# Changing a minibinder against a Bacteroidota pyrophosphokinase

The starting design was a 63-residue, three-helix minibinder against 2-amino-4-hydroxy-6-hydroxymethyldihydropteridine pyrophosphokinase, a folate-pathway enzyme from Bacteroidota.

Target sequence: MNTAYLLTGGNMGNRAFHLQQAEQYIQQYCGEIVCSSSIYETAAWGFTDQPAFYNQALELKTMLSPDQLMRKLLEIELEMGRIRTQKMGPRIIDLDILLIDDLIIETELLSVPHPALPDRRFALMPLAEIAPLLMHPIEGKTITALLDACTDSLNVQKK

Starting binder: MTPEEEAEKEYRRFSRYSRIATRGRSPEERERLLLLRGRRYLDPEIAEIFIRIARRRERAAMR

The predicted pose of the binder on its target:
């Protein structure tokens, strides 16, 4: 049994509905969602004329191994119709693993902890809402401390 | 920040995490996994620069 912290996101159509649908798929196929953050809104990274992203963090209790979990998340993305018609275009859903307990993992499918987490306010803010005291196993800081130190200036607002 | 500066910043963190996570694996496997991660986790423009940096520096470190 592992505790995984996930980030869901999307910037196409009814974004809140898509995050909710992803949560339902995760609950059905991956494990028990113990906690969900509020939804946070950010500008799209890279292209300024895309719709703003919604992001949400989830705390998941799972019996799946890290590779099995990542494989299921990729399957859910495909089922929900992730469209990559442009390199940085709109996305129905993205599902990322931020941390799994205090594990440090590199496999064909994933890196855990997510190596970009300390630089991304849109991930740190929702994660800090649900797991403020969670210790990052490489940085040796709590999520709150990482958020406080984050230099990402992108505007992120709780919805 | 320029795309080159951003890719350099990402490479420094990704490579540090990779070296911790792949301790005991071959340098060739570490390089391959690092490139896969750049492609998966970074925007395409940044990923292309990241990959060039990673190939150059990981190959140099093998010597």
């Amino acid at each position: 049994m592992n505790t995984a912290y996930l980030l869901t996101g999307g910037n196409m159509g009814n974004r809140a509905f898509h995050l909710q649908q992803a949560e339902q798929y995760i609950q059905q196929y991956c494990g028990e969602i113990v906690c969900s953050s509020s939804i946070y809104e950010t500008a799209a990274w890279g292209f300024t004329d895309q719709p703003a992203f919604y992001n949400q963090a989830l705390e998941l209790k799972t019996m799946l191994s890290p590779d099995q979990l990542m494989r299921k998340l990729l399957e859910i993305e495909l089922e929900m119709g992730r469209i990559r018609t442009q390199k940085m275009g709109p996305r129905i859903i993205d599902l990322d693993i931020l941390l799994i307990d205090d594990l440090i993992i590199e496999t064909e499918l994933l890196s855990v902890p997510h190596p970009a987490l300390p630089d991304r306010r849109f991930a740190l803010m929702p994660l800090a809402e649900i797991a403020p005291l969670l210790m990052h196993p490489i940085e040796g800081k709590t999520i709150t401390a990482l958020l406080d130190a984050c230099t990402d200036s992108l505007n992120v607002q709780k919805k | 920040m320029t795309p080159e500066e951003e890719a350099e910043k990402e490479y420094r963190r990704f490579s540090r995490y990779s070296r911790i996570a792949t301790r005991g694996r071959s340098p060739e496997e570490r390089e391959r996994l690092l490139l896969l991660r750049g492609r998966r986790y970074l925007d395409p423009e940044i990923a292309e620069i990241f990959i060039r940096i990673a190939r150059r520096r990981e190959r140099a470190a093998m010597r």

The binder's first helix lay across target Pro115, Pro118 and Ile138, with basic side chains reaching target Asp119 and Glu139. Its second helix met the target's strand and loop residues from Glu106 to Ser111, and the start of its third lay near target Met88.

Structures and outcomes alike were computed, with a prediction of each interface standing in for an assay. Every change was made to the binder and compared with the parent sequence, meaning the best design up to that point.

## 1. R37N

Binder Arg37, in the second helix, formed a salt bridge with target Glu106, hydrogen-bonded to the Thr107 backbone and Ser111, and lay against Leu110. With asparagine there, predicted binding was improved, and this design became the parent sequence. Asn37 only hydrogen-bonded to target Glu106, while binder Ser18 also reached Glu106 and binder Phe14 met target Ala116. Accommodating a long, charged side chain may have cost more than its contacts returned.

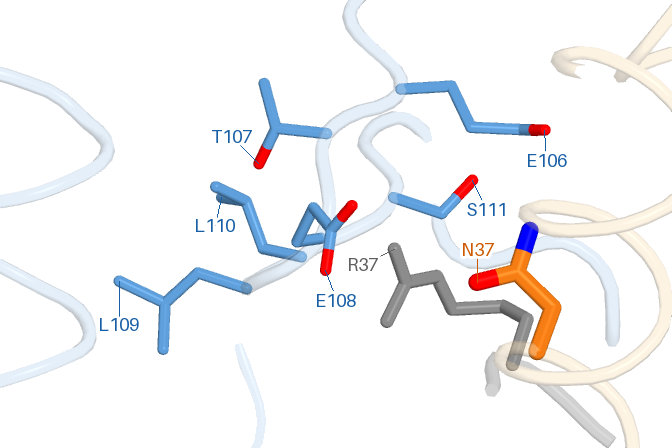
R37N beside target Glu106 through Ser111, with the old side chain gray, the new one orange and target residues blue. The close-ups each come from a single predicted structure, whose polar contacts are dashed; the discussion ignores those that don't recur across predictions.

## 2. L33V

Binder Leu33, also in the second helix, rested on target Glu106, Thr107 and Glu108. Valine left predicted binding unchanged and was not kept. It touched only Glu106, suggesting that leucine's extra reach mattered little.

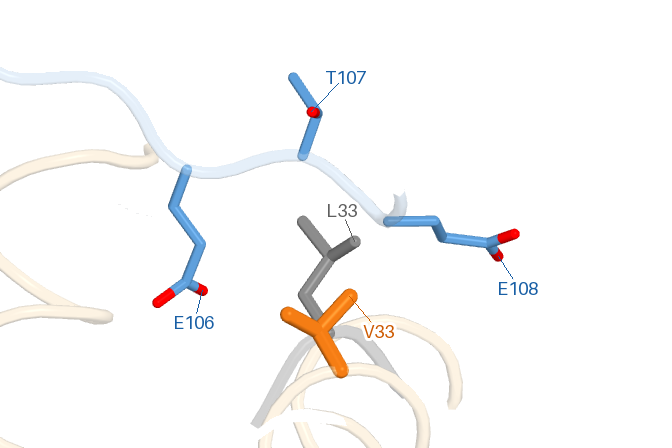
L33V beside target Glu106, Thr107 and Glu108.

## 3. Y17R

In the first helix, binder Tyr17 lay against target Pro115, His136, Ile138 and Glu139, hydrogen-bonding to His136 and Glu139. The arginine design ranked about the same, so tyrosine stayed. Arg17 still touched target Pro115 and Ile138, and added a Glu106 salt bridge and hydrogen bonds to the Val112 and Pro113 backbone. One set of polar contacts apparently compensated for the other.

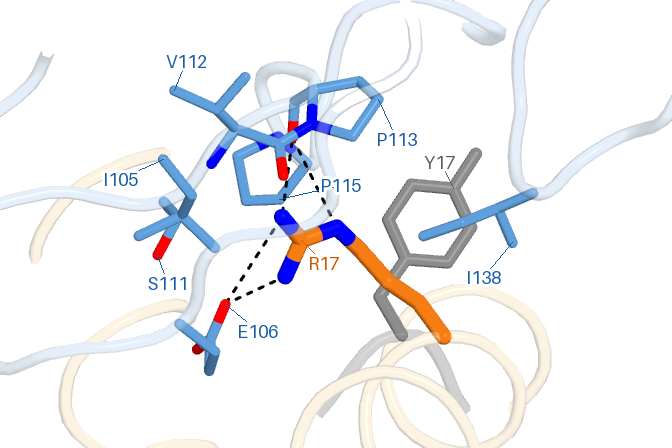
Y17R among target Glu106, Val112, Pro113, Pro115 and Ile138.

## 4. R13H

Binder Arg13, in the first helix, leaned on target Pro118 and paired its charge with Asp119. Histidine made a poorer predicted binder and was dropped. It retained Pro118 and hydrogen-bonded to the target's Pro115 backbone, but both position 13 and binder Lys9 lost their salt bridges to Asp119. A shorter, mostly neutral side chain probably served this acidic site less well.

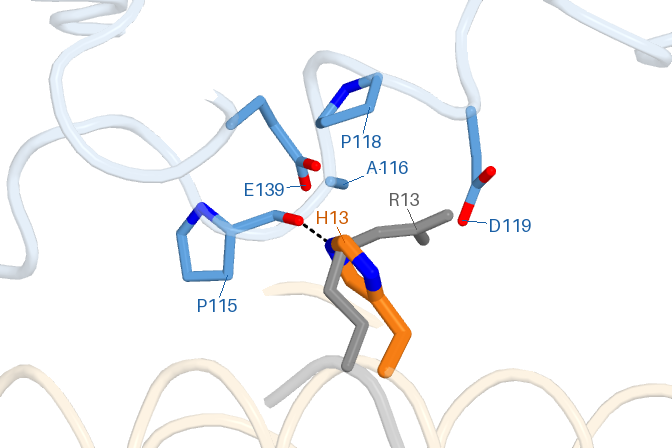
R13H near target Pro115, Pro118 and Asp119.

## 5. E10A

Binder Glu10, in the first helix, held its negative charge close to target Asp119. Replacing it with alanine was computed to be favorable, and the change joined Asn37 in the parent sequence. Ala10 made no lasting target contact, while binder Arg13 regained a salt bridge to target Glu139 that the starting design had had. Relief of charge repulsion was the likely benefit.

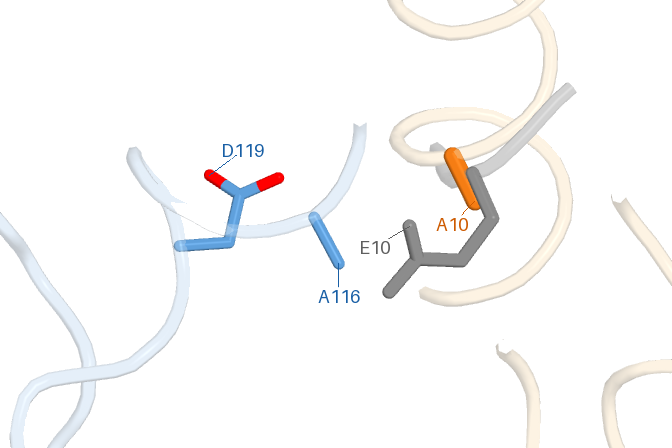
E10A near target Ala116 and Asp119.

## 6. E6A

One helical turn earlier, binder Glu6 touched target Trp45. Predicted binding was unchanged with alanine, and the parent sequence stood. The tryptophan contact disappeared, so it seemed dispensable. Unlike Glu10, this glutamate had shown no close approach to a target acid.

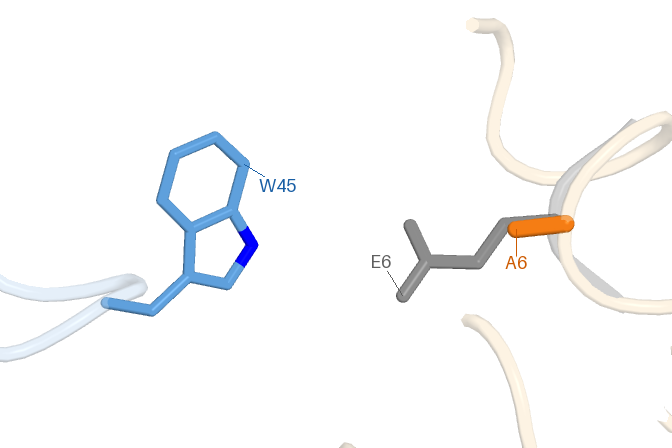
E6A beside target Trp45.

## 7. R16G

Binder Arg16, in the first helix, formed a salt bridge with target Glu139. Glycine ranked about level with it and was not adopted. Gly16 had no persistent target contact, suggesting that this ion pair contributed little.

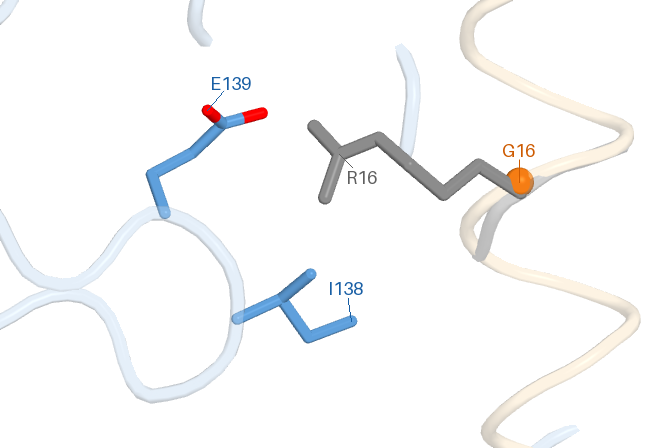
R16G near target Ile138 and Glu139.

## 8. N37F

Binder Asn37 hydrogen-bonded to target Glu106. Phenylalanine was neither a better nor a poorer predicted binder, so asparagine remained. The ring spread over target Glu106, Thr107, Leu109, Leu110 and Ser111, and binder Ala21 reached target Ile104 and Ile105. The site could evidently hold a large neutral group, though the added packing may only have offset the lost hydrogen bond and the cost of fitting the ring.

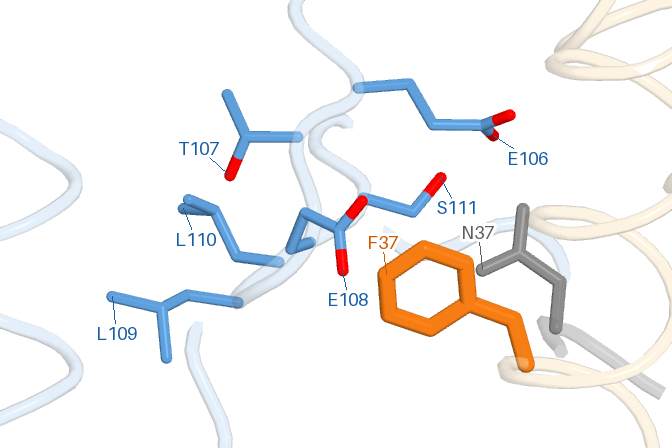
N37F against target Glu106 through Ser111.

## 9. N37A

This change removed the amide that binder Asn37 offered to target Glu106. The design outperformed the parent sequence in silico and replaced it, now carrying Ala10 and Ala37. Ala37 only grazed target Glu106 and Ser111, but binder Leu34 gained a backbone hydrogen bond with Glu106, and binder Ala21 met target Ile104 and Ile105. A small, helix-favoring residue may have let its neighbors settle against the target. Size alone was not the explanation, since phenylalanine had matched asparagine.

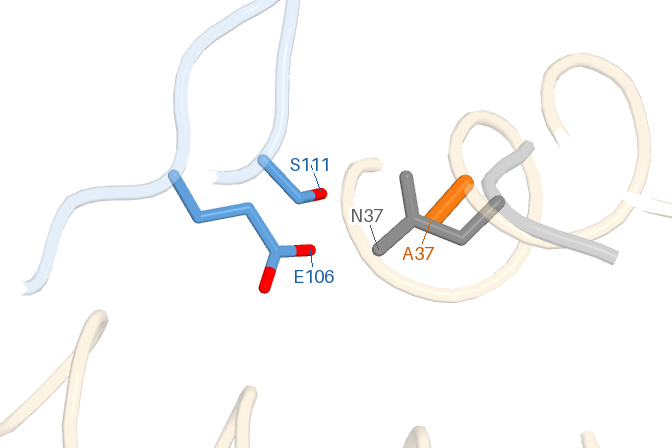
N37A near target Glu106 and Ser111.

## 10. Y17W

Binder Tyr17 now touched target Pro115, His136, Ile138 and Glu139, hydrogen-bonding to Glu139. Tryptophan reduced predicted binding and was set aside. It retained Pro115 and Ile138, reached Glu106 and Ser111, and hydrogen-bonded to the Pro113 backbone. Elsewhere, binder Lys9 lost its salt bridge to target Asp119. Like arginine, tryptophan gave up His136 and Glu139, but it perhaps lacked the flexibility and compensating charge that had made arginine tolerable.

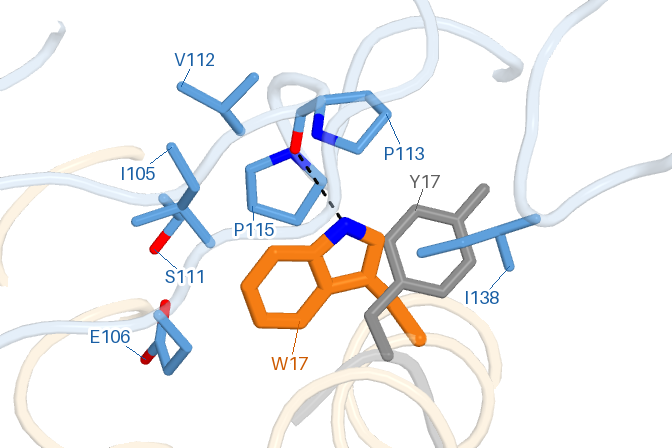
Y17W among target Glu106, Ser111, Pro113, Pro115 and Ile138.

## 11. L33R

Binder Leu33 still covered target Glu106, Thr107 and Glu108. The arginine design ranked worse, and leucine was retained. Arg33 formed a salt bridge with target Glu108 and hydrogen bonds to the Glu106 and Thr107 backbone. However, binder Ala21 and Leu34 lost contact with target Glu106, and binder Leu36 with Glu108. The long side chain may have disturbed the surrounding fit in a way that valine had not.

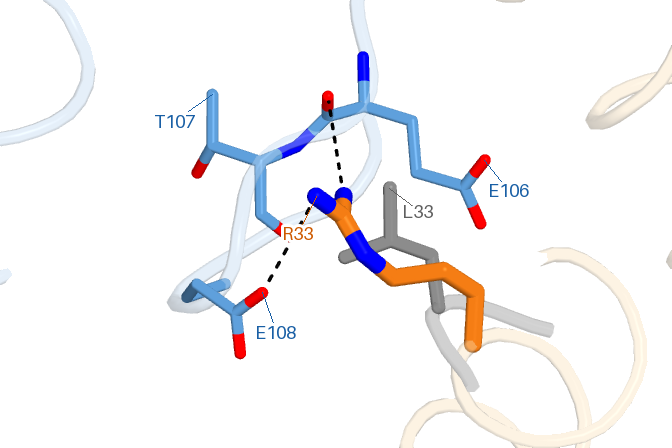
L33R beside target Glu106, Thr107 and Glu108.

## 12. R13F

Binder Arg13 lay on target Pro118 and formed a salt bridge with Asp119. With phenylalanine, predicted binding was sharply reduced, and the change was discarded. The ring still touched Pro118 but offered Asp119 no partner, and further along the helix binder Ser18 and Ala21 lost contacts. Together with the histidine result, this suggested that covering the proline was insufficient without the positive charge.

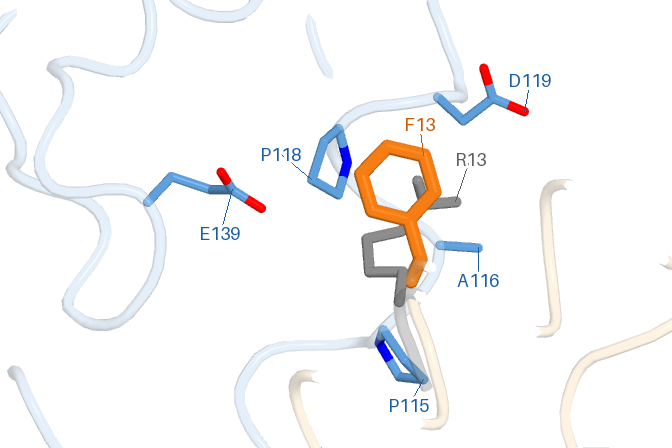
R13F near target Pro118 and Asp119.

## 13. K9R

Binder Lys9, in the first helix, also paired with target Asp119. Arginine was computed to be neutral and was not carried forward. It preserved the salt bridge and added a hydrogen bond to target Thr151, so either basic residue appeared adequate.

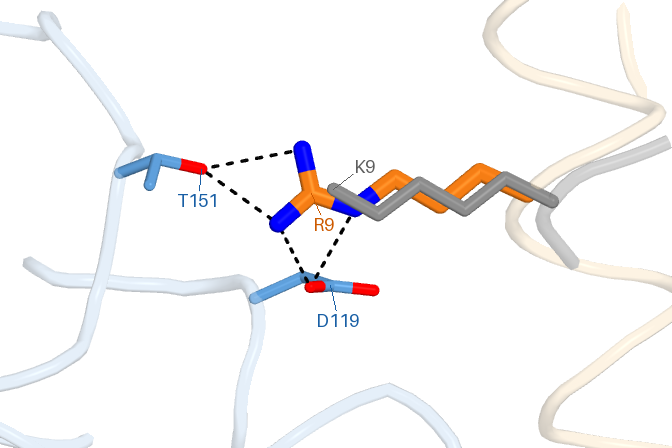
K9R beside target Asp119 and Thr151.

## 14. R25H

From the loop after the first helix, binder Arg25 hydrogen-bonded to the backbone of target Glu106. Histidine performed comparably in silico, leaving the parent sequence in place. His25 held no regular target contact, implying that the loop's hydrogen bond was expendable.

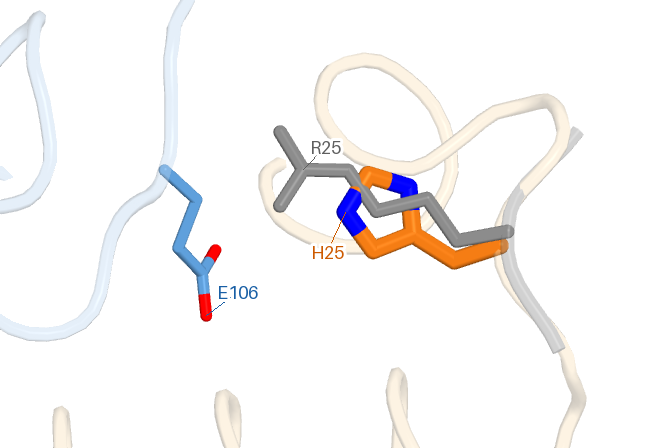
R25H near target Glu106.

## 15. A60E

Binder Ala60, late in the third helix, had no sustained contact with the target. Glutamate left predicted binding unchanged and was not retained. It made no such contact either, and its charge was probably too distant to matter.

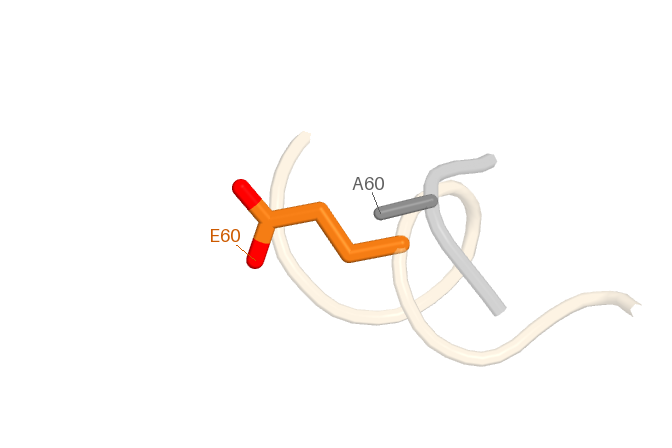
A60E, with no target residue close enough to be drawn.

## 16. A21I

Binder Ala21, near the end of the first helix, sat against target Ile104, Ile105 and Glu106. Isoleucine was computed to be unfavorable, so alanine stayed. Ile21 retained those partners and added target Ile138, but binder Ser18, Ile20 and Leu33 lost contacts with target Glu106, Ile104 and Thr107, respectively. The branched side chain likely propped apart a close-fitting region.

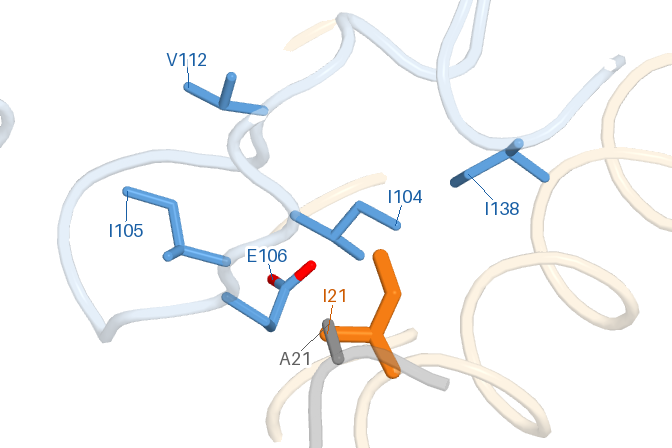
A21I against target Ile104, Ile105, Glu106 and Ile138.

## 17. R16K

Binder Arg16 remained paired with target Glu139. The lysine design ranked about the same and was not kept. Lys16 preserved the salt bridge, although the earlier glycine result suggested that little depended on it.

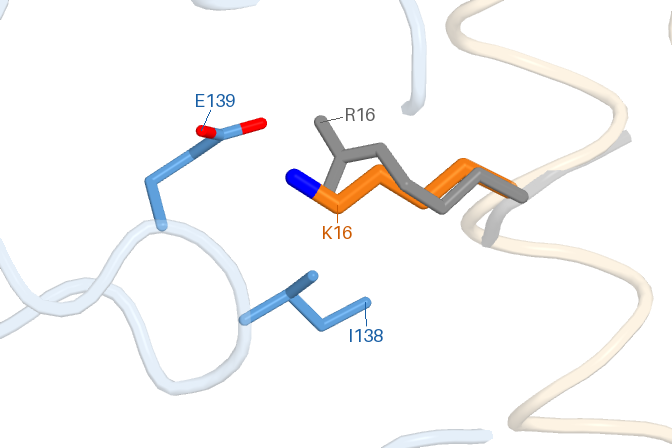
R16K near target Ile138 and Glu139.

## 18. R32Y

Binder Arg32, in the second helix, formed a salt bridge with target Glu108. Predicted binding was unchanged with tyrosine, and the parent sequence stood. The ring rested against Glu108 instead, so charge pairing seemed optional here.

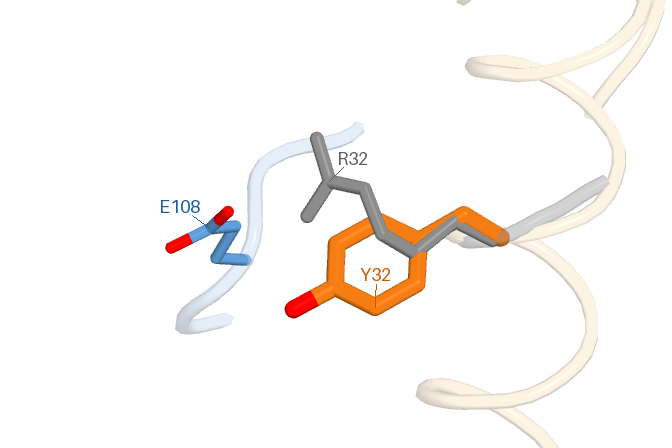
R32Y beside target Glu108.

## 19. R25G

This change removed the side chain of binder Arg25, which hydrogen-bonded to the target's Glu106 backbone. Glycine ranked level with the parent sequence and was not adopted. The contact vanished, and binder Glu29 came near the like charge of target Glu108, without evident cost. As with histidine, the interface appeared not to rely on this loop residue.

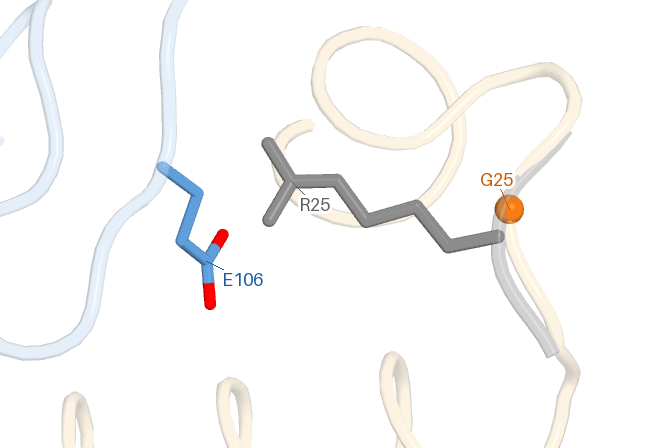
R25G near target Glu106.

## The final design

The best design was number 9, which differed from the start by E10A and R37A, the latter reached through asparagine. It was a far better predicted binder than the starting design, and its interface was modelled with confidence.

Final binder: MTPEEEAEKAYRRFSRYSRIATRGRSPEERERLLLLAGRRYLDPEIAEIFIRIARRRERAAMR

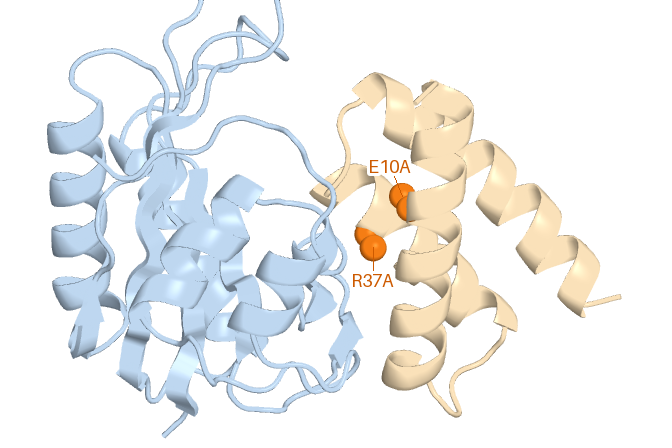
The whole final complex, with the target pale blue, the binder pale orange and side chains that differ from the start as orange spheres.

## What the predictions favor for this target

Around target Pro118 and Asp119, the predictions favored arginine at binder position 13, a basic residue at 9, where lysine and arginine were equivalent, and alanine over a repelling glutamate at 10. Against target Pro115 and Ile138, tyrosine or arginine suited binder position 17. Binder Phe14 and Tyr41 also covered Pro115, but their importance was untested.

Along target Ile104 to Ser111, the predictions favored alanine at binder positions 21 and 37 and a modest aliphatic residue, leucine or valine, at 33. Binder positions 6, 16, 25, 32 and 60 tolerated the changes tried.

The changes to avoid, by these predictions, were a ring in place of binder Arg13, an acid at 10, tryptophan at 17, isoleucine at 21 and arginine at 33 or 37. Extra contacts from a single side chain were a poor guide, since both retained alanines touched the target little or not at all.